Engineer: The target is a bacterial acyltransferase, with this sequence: MVLGDNFAVHTSIKIICFNNIIFGKNVLIGWEVFIMDTAFHSIVDKKTGEDVGEVSAPIIIGDNCWIGSKVDILKGARLPNNCIVGFGSLLTKDYGFPEYCVVAGNPPKVIKMGVYRDPER

The starting minibinder is: MSRITRALFGDGLRVTPDPVDIDLEPGEIVEGLDEDGNVALFEIVSIEVRDNPETGAKEVEIRSRLVERR

The predicted pose of the binder on its target:
């Protein structure tokens, strides 16, 4: 089999929305990003028998964010404007990250501050 | 020939179970990341939107293909 000059790398972004998913302007996203704002099922406290937390929660990503490839963004995740998320990171809630930072990992941590992607460049 | 490119969600994106507001069309050229993490140009191939009646969730899949590496 010969793959000539027309051979291309395909990418996908998958979104599962039960609640509300909002991305601001000028967001750059890599490939194999998965975004889901629901767990579909409750977690139950062993001692009380009551539901723990919310089944779903909105995802809100600010303007000019840069989301790396293979990032998973789950219910309740929030990023302010001008943040960068490193390849393969997992966001599972609002971590209170500041603007102008790079976050990465599982769990994600701030690894650099005072930087952003200039959408004009 | 000059190309007009923009970030994948240049004008933002809002997804709710109703409505879905995605400002993308098949054939648009957008910036994205290639498999090495470098910025590259991608053509939007398809935008599939489905209601899942068993879960009540809206399911969206945006497929693209790499057309130019930087």

Analyst: All structures and binding effects here are computed estimates that only experiments could confirm.

Engineer: Is the R14->V variant predicted to bind less well than the starting design?

Analyst: Yes, weaker binding is predicted. R14, in the binder's first strand, only grazes target N20, I21 and I22. With valine, the binder has no reliably predicted placement. Arginine's long side chain may help here, but such light contacts hardly explain the loss. R14 stays.

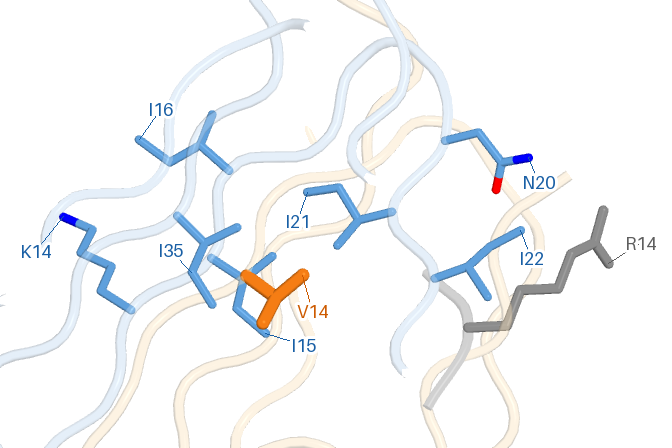
R14->V, laid onto the earlier design's pose near target N20, I21 and I22, with the old side chain gray, the new one orange and target residues blue. Only one of the repeated predictions is pictured each time, with dashes for its possible hydrogen bonds; only those that persist from model to model count as bonds in the text.

Engineer: If the I4->L variant were made, would it be expected to lose grip on the target?

Analyst: No, its predicted grip tightens, and it becomes the running best. Neither residue keeps a lasting target contact from this loop position. Elsewhere, binder V45 settles against target H10, while binder F9 loses its backbone hydrogen bonds to target N26 and V27 and its packing against V27. That mixed picture leaves the gain unexplained.

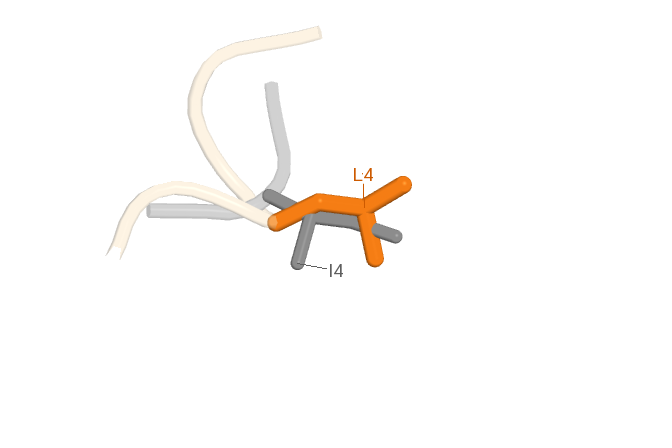
I4->L, with no target residue near enough to draw.

Engineer: True or false: G10->A would boost the binder's predicted affinity.

Analyst: False; predicted affinity goes down, so G10 stays. Glycine and alanine both make this loop's backbone hydrogen bond to target N26. Nearby, binder A7 shifts from target L28 to N26, binder L8 leaves target W31, and binder F9 regains contact with target N26 and V27. The loop seems to settle differently, though the contacts don't show why that is worse.

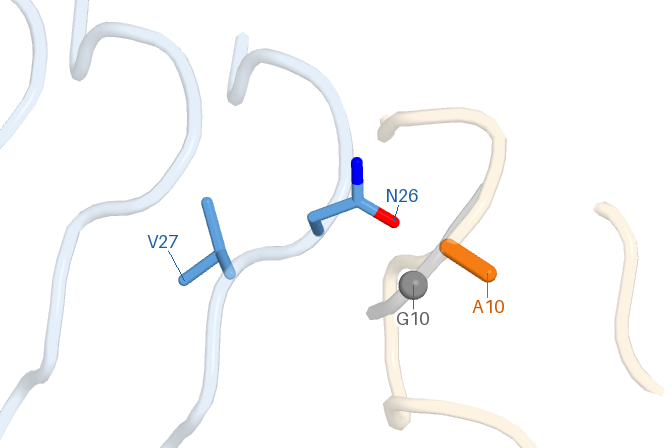
G10->A beside target N26 and V27.

Engineer: Can you tell me whether L33->V damages the interface?

Analyst: Yes, binding is predicted to suffer. L33, in the binder's third strand, rests against target G30, W66 and G68. Valine keeps G30, adds L28 and makes a backbone hydrogen bond to target W31, but loses W66 and G68. Leucine's extra reach toward W66 probably matters more, and L33 stays.

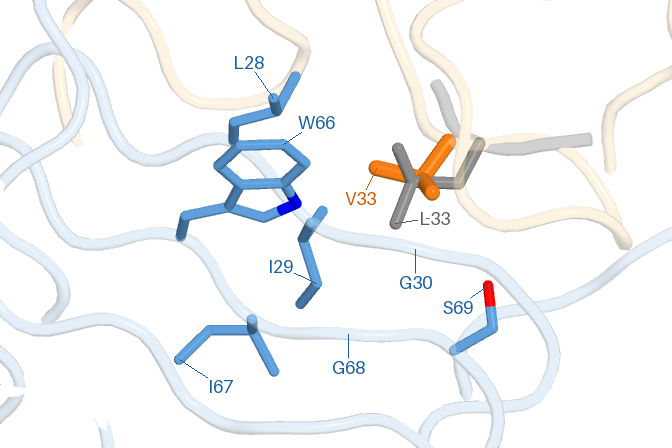
L33->V among target L28, G30, W66 and G68.

Engineer: Would L13->K be expected to leave the binder binding any differently from the running best?

Analyst: Yes, far more weakly, by prediction. L13, in the first strand, pairs its backbone with target F23 and lies against that residue too. With lysine, no trustworthy arrangement of the complex emerges. A charged side chain is probably a poor partner for this nonpolar surface, so L13 stays.

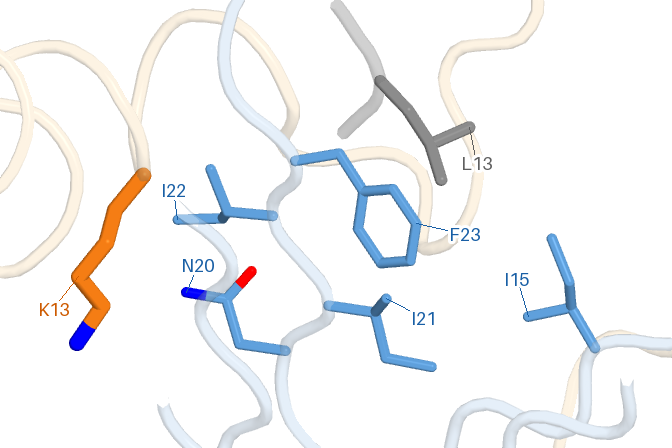
L13->K, laid onto the earlier design's pose near target I15, I21 and F23.

Engineer: I'm deciding whether to order the P19->G variant. Is it predicted to bind better or worse than the running best?

Analyst: Much better, according to the predictions, and it is the new running best. Neither residue holds onto the target from this spot in the second strand. However, binder F9 recovers its backbone hydrogen bonds to target N26 and V27, and binder L8 meets target I13, while binder T16 leaves target N20. Proline restricts the backbone, so removing it may let the binder fit more comfortably.

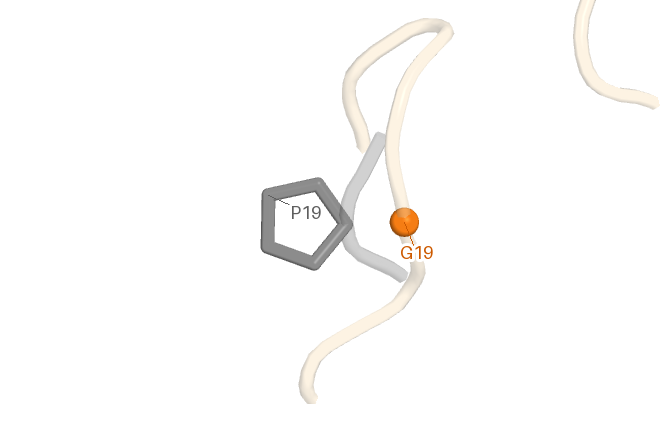
P19->G, with no target residue within drawing range.

Engineer: Would the L66->V variant be expected to bind less well?

Analyst: No, comparable binding is expected. L66, in the fifth strand, makes a backbone hydrogen bond with target V9, which valine only brushes. Meanwhile, binder R63 gains a hydrogen bond to target H10, perhaps offsetting the loss. The swap is not carried forward.

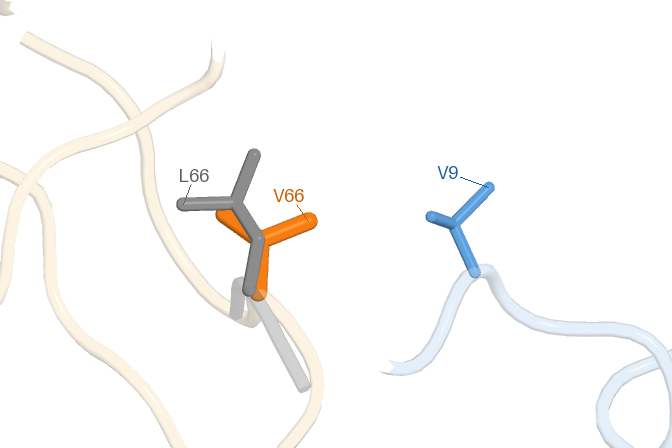
L66->V next to target V9.

Engineer: Is the E35->Q variant predicted to lose grip on the target?

Analyst: No, its modelled grip stays about the same. The binder's loop residue E35 only skims target W31, and glutamine makes no consistent contact. The negative charge seems to contribute little here. The running best keeps E35.

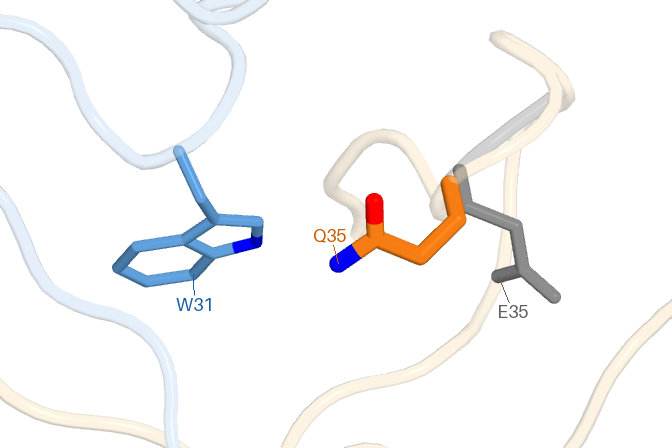
E35->Q near target W31.

Engineer: True or false: G32->S would raise the computed affinity.

Analyst: True, predicted affinity goes up, and this becomes the running best. G32, in the third strand, has only faint contact with target L28 and I29. Serine hydrogen-bonds to the backbone of target I29 and to target W31, and also nestles against W31. A small hydroxyl side chain appears to suit these nearby polar partners, outweighing the loss of binder F9's backbone bond to target N26.

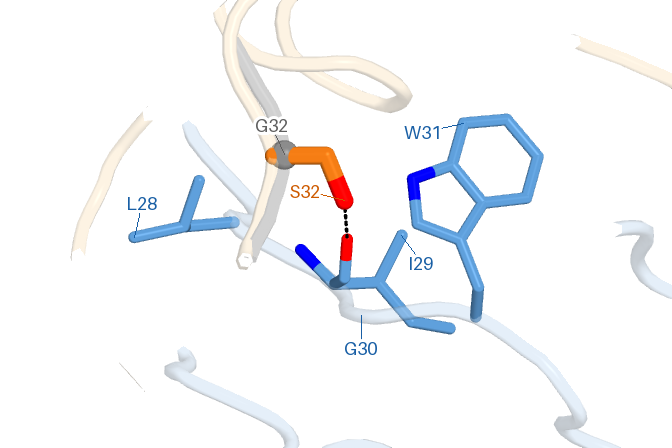
G32->S beside target L28, I29, G30 and W31.

Engineer: Does V15->Y damage the interface?

Analyst: Yes, predicted binding suffers badly. V15, in the first strand, sits against target C17 and pairs its backbone with target I21. Tyrosine keeps both and also reaches target I15 and F23. But binder L13 loses its packing against F23, binder F9 its backbone bond to target V27, and binder A7 its contact with target L28. The large ring probably crowds out its neighbours, so touching more residues is no help. V15 stays.

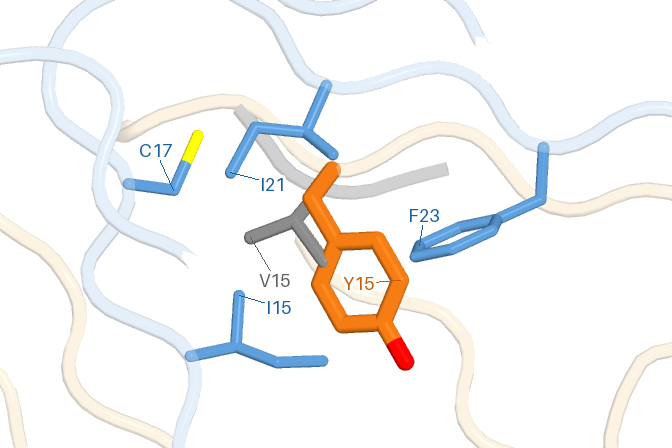
V15->Y among target I15, C17, I21 and F23.

Engineer: Would F9->S change how the binder is predicted to bind?

Analyst: Yes, it is expected to bind more weakly. From its loop, binder F9 covers target I13, F23, V27 and I29. Serine still touches V27 and hydrogen-bonds to the backbone of target G24, N26 and V27, but gives up the rest of that hydrophobic patch. The polar bonds apparently cannot replace the buried ring, and F9 stays.

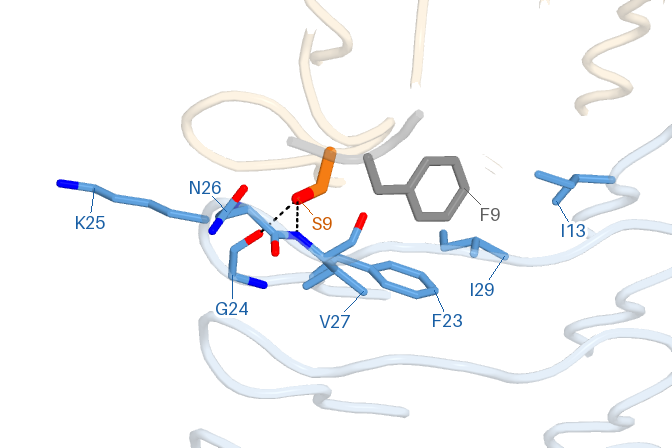
F9->S with target I13, F23, G24, N26, V27 and I29.

Engineer: Suppose I order the V60->M variant. Is it expected to bind better or worse?

Analyst: Neither, it's predicted to be about the same. In the fifth strand, valine and methionine both lie against target I15 and pair with its backbone. Binder E61 picks up a hydrogen bond and packing with target S12, without clear benefit. Either nonpolar side chain seems adequate, and V60 stays.

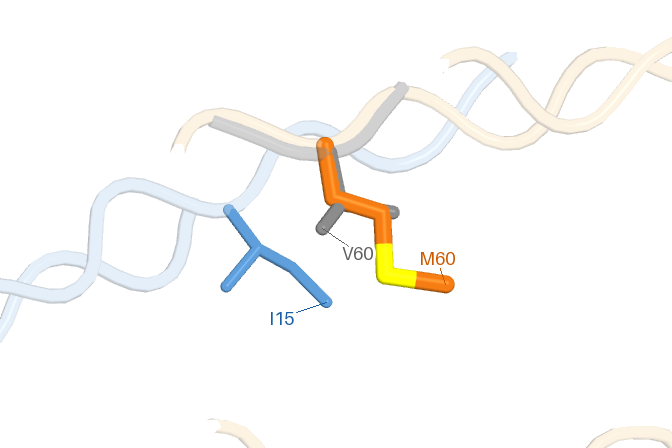
V60->M against target I15.

Engineer: Is weaker binding predicted for F9->R?

Analyst: Yes, much weaker binding is predicted. Arginine holds none of phenylalanine's contacts with target I13, F23, V27 and I29. Binder L8 also loses target I29, and binder G10 its backbone bond to target N26. Like serine, arginine lacks the hydrophobic ring, and its charge probably makes it an even poorer match for this patch. F9 stays.

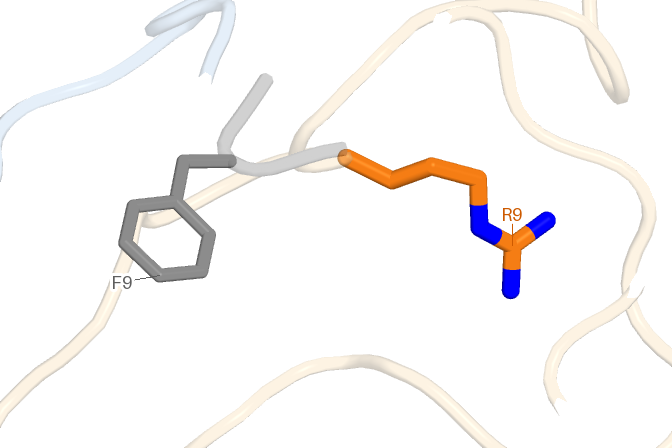
F9->R, with the old binder laid onto the new pose and no target residue close enough to draw.

Engineer: If the G12->H variant were made, would its grip be expected to loosen?

Analyst: Yes, its computed grip loosens. The binder's loop residue G12 lightly touches target F23, G24 and K25, and histidine merely grazes F23 and G24. Binder F9 loses both its packing and its backbone bond with target V27, and binder A7 moves from target L28 to N26. Glycine may permit a loop shape that seats F9 well, and G12 stays.

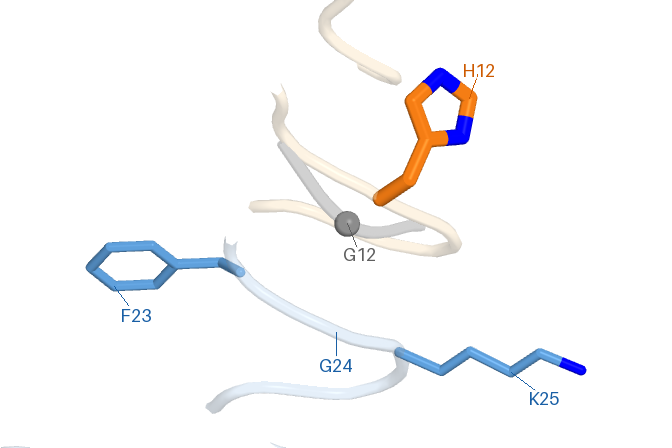
G12->H near target F23, G24 and K25.

Engineer: True or false: F42->W would boost the modelled affinity.

Analyst: False; predicted affinity stays about level. F42, in the fourth strand, lies against target T11 and W31. Tryptophan keeps both and extends to target V9. There seems to be room for the larger ring but little reward, so F42 stays.

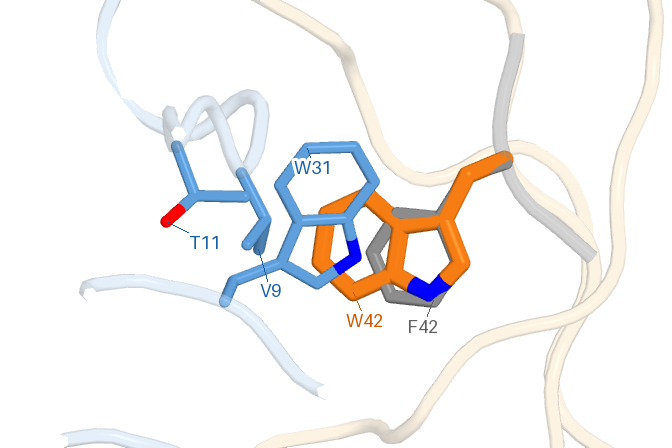
F42->W beside target V9, T11 and W31.

Engineer: Can you tell me whether G10->Y harms the interface?

Analyst: No, binding is predicted to hold. Tyrosine keeps the backbone bond to target N26 and leans against that residue as well. Binder F9 regains its own bond to N26, while binder A57 and R65 lose target F40 and H10, respectively. Since alanine fares worse at this position in an earlier step, size alone is no explanation; tyrosine's added packing may offset a cost of replacing glycine. G10 stays.

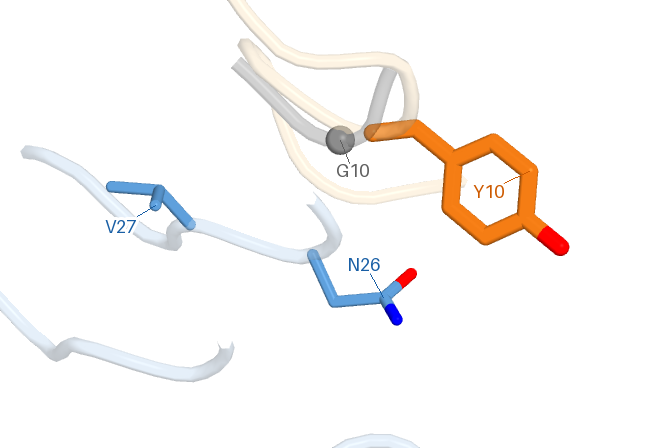
G10->Y beside target N26 and V27.

Engineer: Which design comes out best overall?

Analyst: The one carrying I4->L, P19->G and G32->S. It is predicted to bind far better than the starting design, with a confidently modelled interface. Its sequence is: MSRLTRALFGDGLRVTPDGVDIDLEPGEIVESLDEDGNVALFEIVSIEVRDNPETGAKEVEIRSRLVERR

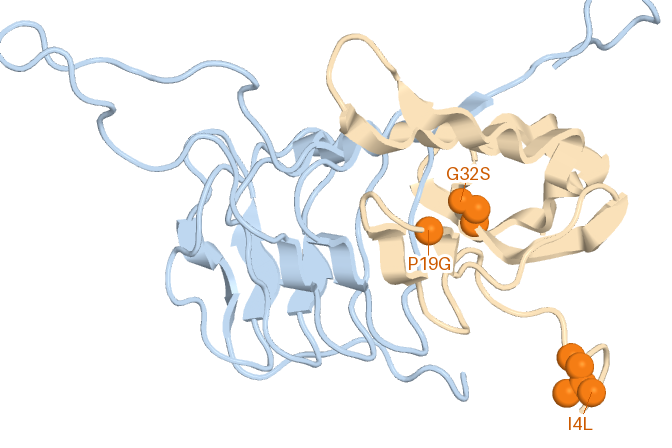
The whole final complex, with the target pale blue, the binder pale orange and the side chains that differ from the start as orange spheres.

Engineer: So what does this target want from a binder?

Analyst: The predictions favor backbone pairing backed by well-fitted nonpolar side chains. Binder L13 and V15 pair with target F23 and I21, while binder K58, V60, I62 and S64 pair with target C17, I15, I13 and T11.

On the binder, they favor phenylalanine at 9 for the target's patch of I13, F23, V27 and I29, leucine at 13 against target F23, and compact valine at 15. Serine at 32 supplies hydrogen bonds to target I29 and W31, and leucine at 33 reaches target W66. Leucine at 4, arginine at 14 and glycine at 19 are also preferred, despite little or no direct contact. Positions 35, 42, 60 and 66 tolerate the conservative swaps tried, and 10 accepts tyrosine but does worse with alanine.

The predictions argue against positive charge at 9 or 13, trading the ring at 9 for polar bonds, a bulky ring at 15, histidine in place of glycine at 12, and a shorter side chain at 33.